The starting design was a 122-residue nanobody directed at a peptidase C51 domain-containing protein from Acetobacter, or possibly one domain of it. Every structure here was computed, and every effect on binding is a prediction rather than a measurement.

Target: MYGRSSTPRKGDVLVFRSTRRLPSGHVSVVQQVKSARLVLVEHANWEPGRVTRSAPVEDVSAANDWTRVRVWWSPIRGMGKTIYPTYGFIEP

Starting nanobody: QVQLQESGGGLVQAGGSLRLSCAASGTISSFLQMGWYRQAPGKERELVASIFSRGLTMYADSVKGRFTISRDNAKNTVYLQMNSLKPEDTAVYYCAVTPKSSGASLLNLKYWGQGTQVTVSS

Predicted starting complex, target first:
């Protein structure tokens, strides 16, 4: 797999898989690595029509490979409970 | 500004093939992601296939093994080869491009084509 990584760095792109909940997929750009399982991202249209900065994304995969994540959800002011599958990170 | 021109849509019988093309023009230095999305009447737009700058490809589960995305950098063109077409593949197909981030912002918005109709008859 070209450029795929399970170790986030600032500027890396987290690539969300297309699913029933996210039929068009999604990408987030890492702004800051907080811990082994927590990054802050910038992304557009997570909430339609909005750019969200410093949004937490938490790795919940067993292997710490970032293939299963939770994403901050502003309406509840907390981490969303939905687990989203990803392809991990790529360098831009 | 990036401008996208789709072509290659049409009517085809089930089991047939089509090749979609999307030519990108305008000021283009590099892309993070180029891809194909589709929308059937009454449904949400969904990813079909995309290719990232570093070569990662991704496909919707419903098209894996039947569709292939590729690019021709010399022509600034991305292609979708669609084989073994099914009536369920009937939709308007859109090309989309996400440029690489420029220095001050980490965020890039997608540019979208006008869409090309693909109709698969039984």
């Amino acid at each position: 797999m070209y450029g795929r990584s399970s170790t986030p760095r600032k500027g890396d792109v987290l690539v969300f898989r297309s699913t029933r909940r996210l039929p068009s997929g999604h990408v987030s750009v890492v702004q800051q690595v907080k811990s082994a399982r927590l990054v802050l991202v910038e992304h557009a249209n997570w909430e339609p029509g909005r750019v969200t900065r410093s949004a937490p994304v938490e790795d919940v995969s067993a292997a710490n490979d970032w293939t299963r994540v939770r994403v901050w959800w502003s309406p509840i002011r907390g981490m969303g409970k939905t687990i989203y599958p990803t392809y991990g990170f790529i360098e831009p | 500004q990036v401008q996208l021109q789709e072509s290659g849509g049409g009517l085809v019988q089930a089991g047939g093939s089509l090749r979609l093309s999307c030519a990108a023009s305008g000021t283009i230095s590099s892309f993070l992601q180029m891809g194909w999305y589709r929308q059937a009447p009454g449904k949400e737009r969904e990813l079909v296939a995309s290719i990232f700058s570093r070569g990662l490809t991704m496909y919707a589960d419903s098209v894996k093994g039947r569709f292939t995305i590729s690019r021709d950098n010399a022509k600034n063109t991305v292609y979708l080869q669609m084989n073994s077409l099914k009536p369920e593949d009937t939709a308007v197909y859109y090309c989309a491009v996400t440029p690489k981030s420029s220095g001050a912002s980490l965020l890039n918005l997608k540019y979208w084509g006008q869409g090309t109709q693909v109709t698969v008859s039984s």

Residues are numbered sequentially along each chain, not by an antibody scheme. The nanobody's CDR2 covered a hydrophobic patch formed by the target's Val15, Val27, Tyr87 and Ile90, and made a salt bridge to target Glu91. CDR1 touched target Val13 and Pro92, while CDR3 reached across to Val29, Glu42 and their neighbours. The framework held the target's loop at Pro23 and Ser24, partly through backbone hydrogen bonds. Each design was built on the current lead and compared with it.

The first replacement, R54H, concerned the CDR2 arginine that paired with target Glu91. Predicted binding was reduced. Histidine packed against target Glu91 and Pro92 and hydrogen-bonded to the Glu91 backbone, but being shorter and mostly uncharged, it probably could not make up for the salt bridge.

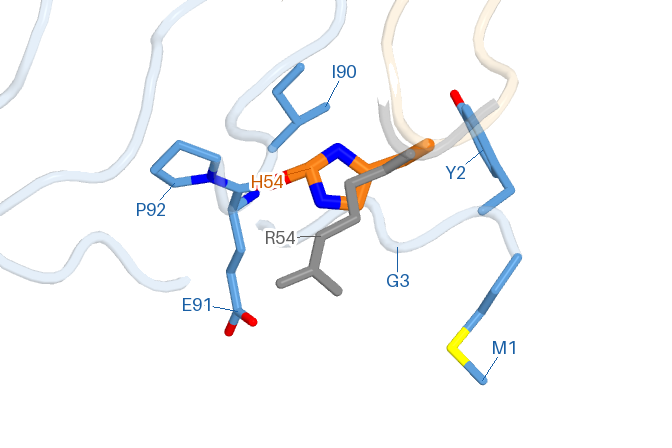
R54H near target Ile90, Glu91 and Pro92, with the old side chain in gray, the new one in orange and target residues in blue. The close-ups each come from a single predicted structure, whose polar contacts are dashed; a bond that most other predictions lack is treated as absent in the text.

P99L changed a CDR3 proline that had no lasting contact with the target. The effect was predicted to be neutral. Leucine made no lasting contact either, and the starting design remained the lead.

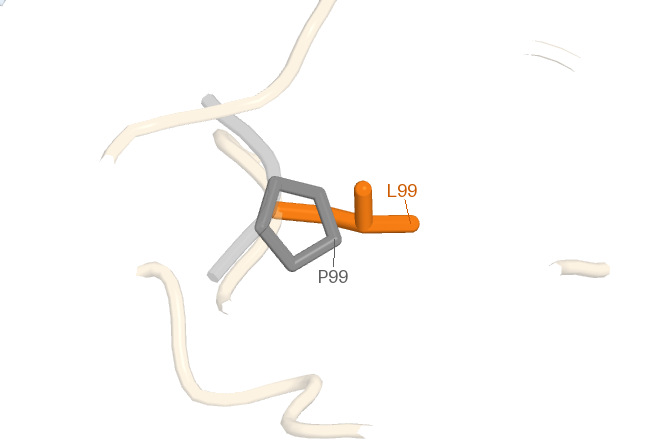
P99L, with no target residue close enough to draw.

The next design combined L32F, M58I and S101G. Leu32 in CDR1 had touched target Val13 and Pro92, Met58 in CDR2 had touched target Val15 and Tyr87, and Ser101 in CDR3 had no regular partner. The modelled interface improved, and this became the current lead. Phe32 added target Ile90 to its contacts, Ile58 kept Tyr87, and Gly101 stayed free. The pose shifted, bringing the binder's Ala104 and Asn108 against the target. The larger ring may have filled the hydrophobic surface better, but no single replacement can be credited.

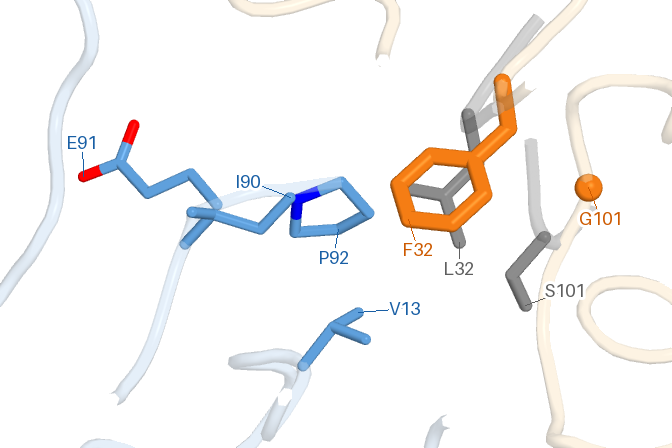
L32F and S101G, with target Val13, Ile90, Glu91 and Pro92.

R54F altered an arginine that now hydrogen-bonded to the backbone of target Glu91 and Pro92 as well as forming its salt bridge. The predicted effect was negative. In a different pose, phenylalanine lay against target Tyr2, Val15 and Ile90, a nonpolar setting that apparently did not repay the lost polar bonds.

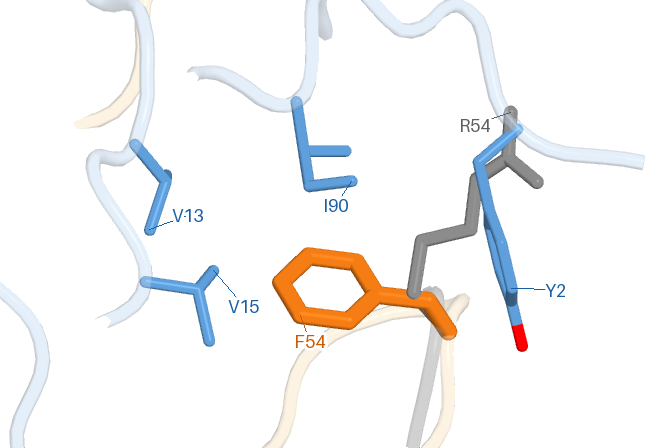
R54F with target Tyr2, Val13, Val15 and Ile90, the old binder overlaid on the new pose.

R54Y put tyrosine in place of the same partner of target Glu91. This design ranked far lower, and no reliable pose emerged. All three ring side chains tried here lacked arginine's full positive charge and flexible reach, which suggests that those properties mattered.

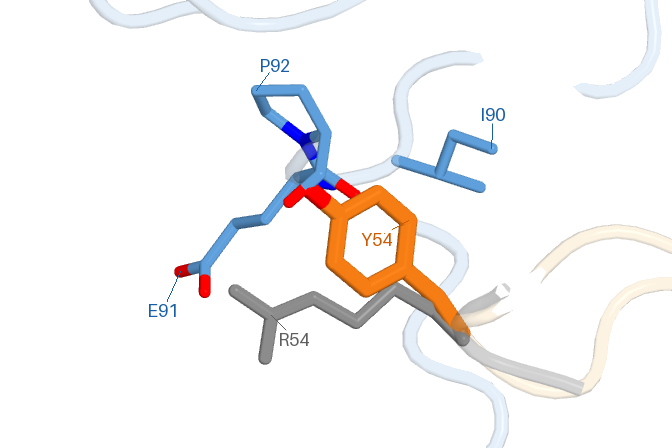
R54Y overlaid on the earlier pose, beside target Ile90, Glu91 and Pro92.

In CDR3, N108H replaced an asparagine that hydrogen-bonded to the backbone of target Val27 and rested on Ala44. The change was predicted to be beneficial and was carried forward. Histidine only grazed target Ala44 and Val51, but the binder's Leu106 gained target Pro92, and Leu107 gained Glu42 and His43 as Ala104 drew back from them. The benefit may have come from this resettling of the loop.

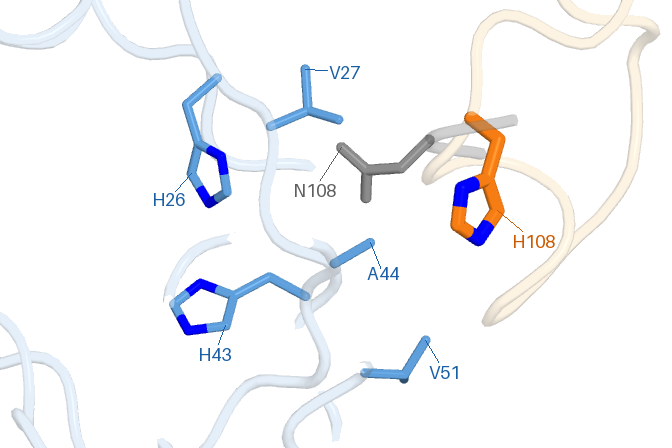
N108H among target His26, Val27, His43, Ala44 and Val51.

F52R changed the CDR2 phenylalanine that sat on target Val15, Val27 and Ile90. The modelled interface deteriorated sharply, leaving no trustworthy pose. A charged group would be costly to bury among these nonpolar side chains.

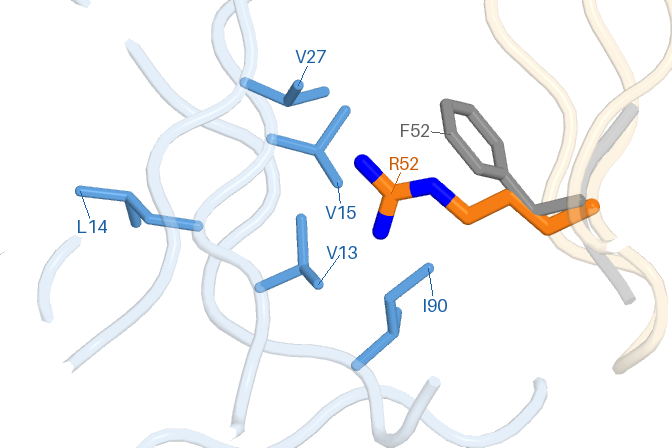
F52R overlaid on the earlier pose, with target Val13, Val15, Val27 and Ile90.

F52T, A104N and L106E were then made together. Phe52 covered the hydrophobic patch, Ala104 brushed target Glu42, and Leu106 lay on target Pro92. The predicted effect was strongly negative, and the binder could not be placed with confidence. Each replacement made a nonpolar position more polar, though their shares of the loss cannot be separated.

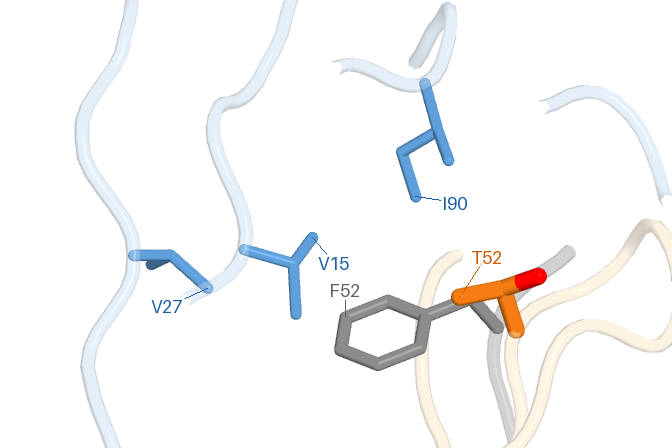
F52T overlaid on the earlier pose, with target Val15, Val27 and Ile90.

L56Q involved the CDR2 leucine that packed against target Arg4, Val15, Tyr87 and Ile90. Predicted binding was greatly reduced. Glutamine touched target Gly3 and Ile90 and hydrogen-bonded to the Glu91 backbone, while the pose shifted and the framework lost contacts with target Ser18, Pro23 and Ser24. A polar amide seemed poorly suited to the leucine's largely hydrophobic site.

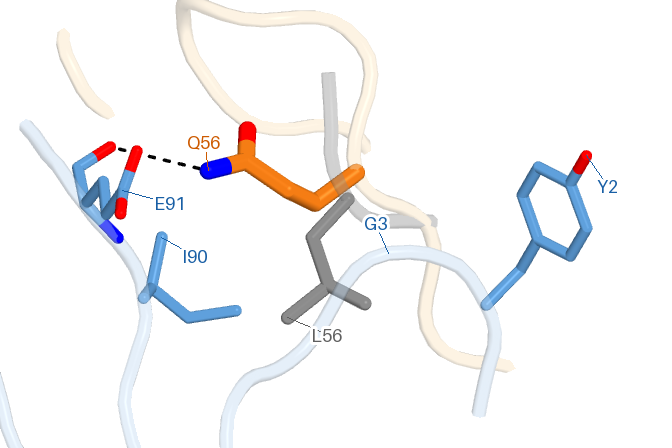
L56Q with target Tyr2, Gly3, Ile90 and Glu91, the old binder overlaid on the new pose.

A104D placed an acid where alanine had lightly touched target Glu42. It was predicted to be highly deleterious. Aspartate formed a salt bridge with target Lys10, but the binder's Leu56 lost target Val15 and Tyr87, and its Asp61 lost a salt bridge to target Arg17. Repulsion from Glu42 may have displaced the loop.

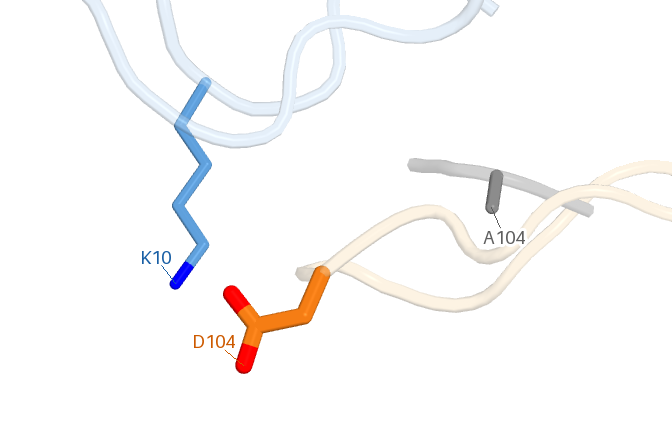
A104D beside target Lys10, the old binder overlaid on the new pose.

Another design joined F52L, G101S and A104I, at positions that had respectively covered the hydrophobic patch, grazed target Pro92 and grazed target Glu42. It ranked much lower. Leu52 retained only target Ile90, Ser101 had no steady partner, and Ile104 packed on target Val29 and Glu42. The binder's Leu56 and Asp61 also lost contacts. Thinner coverage of the patch is a plausible cause, although this design did not isolate it.

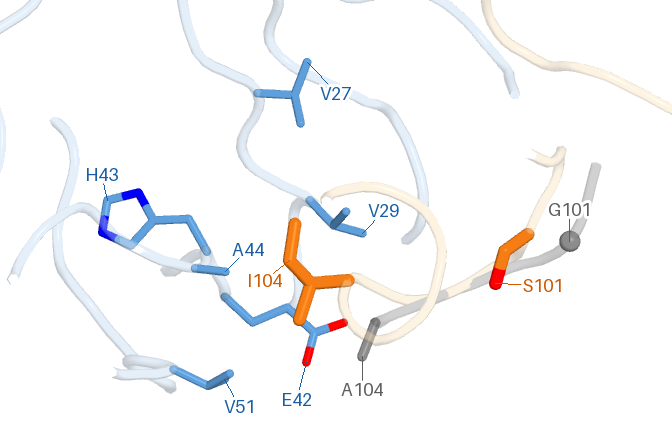
A104I and G101S, with target Val27, Val29, Glu42, His43, Ala44 and Val51.

I58N, G103R and H108F came next. In the current lead, Ile58 rested on target Val15 and Tyr87, Gly103 skimmed target Val29, and His108 skimmed target Ala44 and Val51. The modelled interface deteriorated. Asn58 hydrogen-bonded to target Tyr87 and the backbone of Phe16 and Ser18, Arg103 paired with target Glu42, and Phe108 packed on target Ala44 and Val51. These gains were perhaps outweighed by the lost contact with target Val15 and by Arg103 approaching another positive charge.

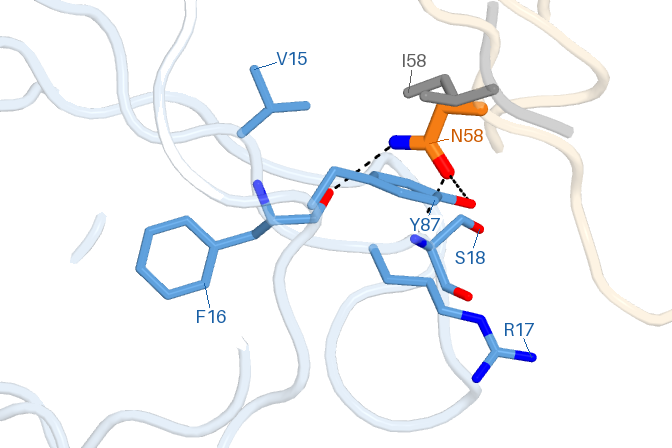
I58N with target Val15, Phe16, Arg17, Ser18 and Tyr87.

G103D changed only the glycine beside target Val29. Predicted binding was sharply reduced. Aspartate found no stable partner, and the binder's Leu106 and Leu107 lost their contacts with target Pro92, Glu42 and His43. The loop may have needed glycine's flexibility, and an acid near target Glu42 could have added repulsion.

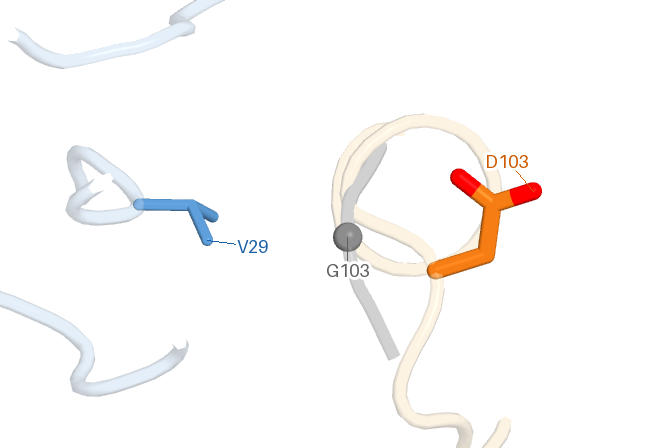
G103D beside target Val29.

I58L exchanged the isoleucine on target Val15 and Tyr87 for its isomer. The design ranked far below the current lead. Leucine touched the same two residues, so the contacts do not explain the result.

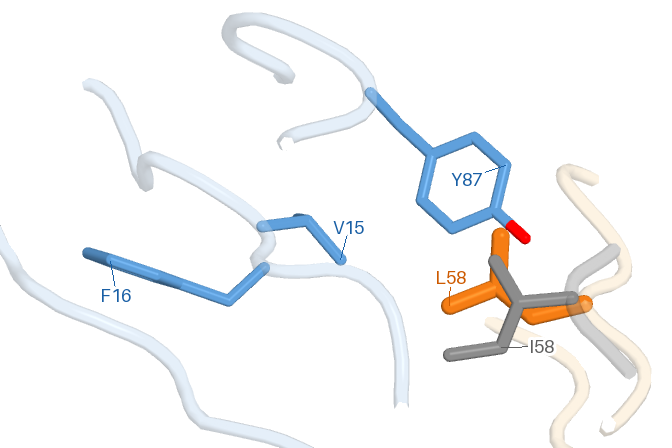
I58L with target Val15, Phe16 and Tyr87.

T98R altered a CDR3 threonine with no persistent target contact. The predicted effect was positive, making this the current lead. Arginine just reached target Val27, and the binder's Leu107 gained target Val51. However, Phe52 lost target Val27, and Leu56 lost Val15 and Tyr87, so the contacts give no clear reason for the gain.

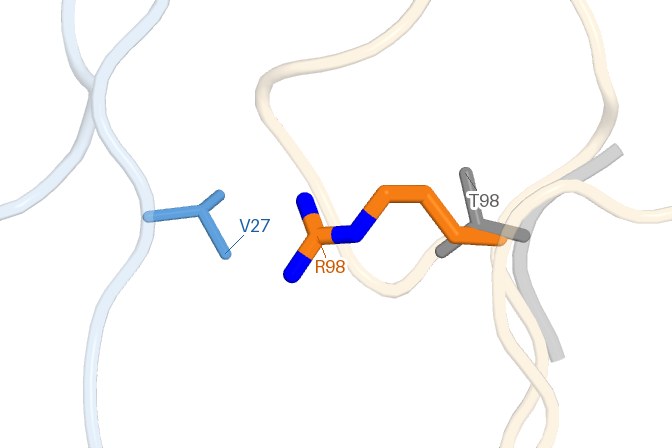
T98R beside target Val27.

A104P returned to the alanine at the edge of target Glu42. Predicted binding was essentially unchanged, and alanine was retained. Proline made the same light contact, suggesting that a compact, uncharged residue was enough.

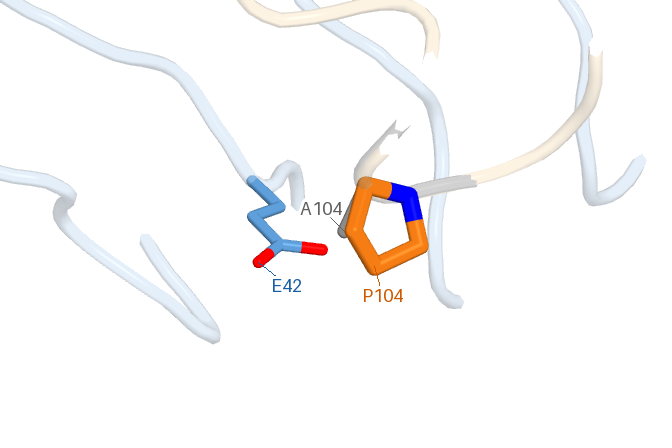
A104P beside target Glu42.

F52I replaced the phenylalanine now resting on target Val15 and Ile90. It was predicted to be severely deleterious, with no dependable pose. Since isoleucine is also hydrophobic, the size and flat shape of the ring probably mattered, in keeping with the other replacements tried here.

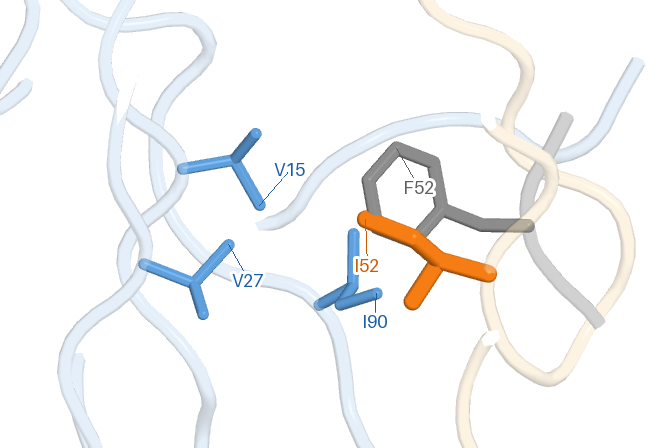
F52I overlaid on the earlier pose, with target Val15, Val27 and Ile90.

The best design overall carried L32F, M58I, T98R, S101G and N108H. It ranked far higher than the start, and its interface was predicted with confidence.

Final nanobody: QVQLQESGGGLVQAGGSLRLSCAASGTISSFFQMGWYRQAPGKERELVASIFSRGLTIYADSVKGRFTISRDNAKNTVYLQMNSLKPEDTAVYYCAVRPKGSGASLLHLKYWGQGTQVTVSS

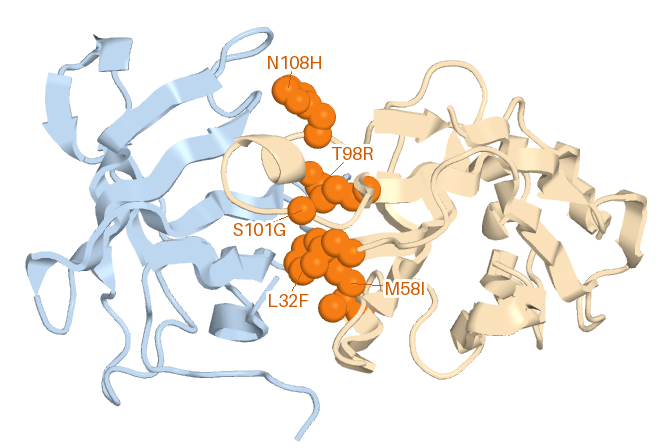
The final complex, with the target in pale blue, the binder in pale orange and the side chains that differ from the start as orange spheres.

For this target, the predictions favor nonpolar coverage of its hydrophobic face next to a charged anchor. On the binder, that means phenylalanine at 52 over target Val15 and Ile90, leucine at 56 by target Arg4, isoleucine at 58 on target Tyr87, and arginine at 54 for target Glu91 and the adjacent backbone. Phe32 extended the coverage to target Val13 and Pro92, though it was never tested alone. The framework's hold on target Pro23 and Ser24 persisted in the final model.

In CDR3, the predictions favor arginine at 98, histidine at 108, glycine at 103 and a compact, uncharged residue at 104, with the leucines at 106 and 107 lying on target Pro92, Val29, Glu42 and Val51. They argue against acids near target Glu42, polar groups on the hydrophobic patch, rings in place of Arg54, and even conservative replacements of Phe52 or Ile58.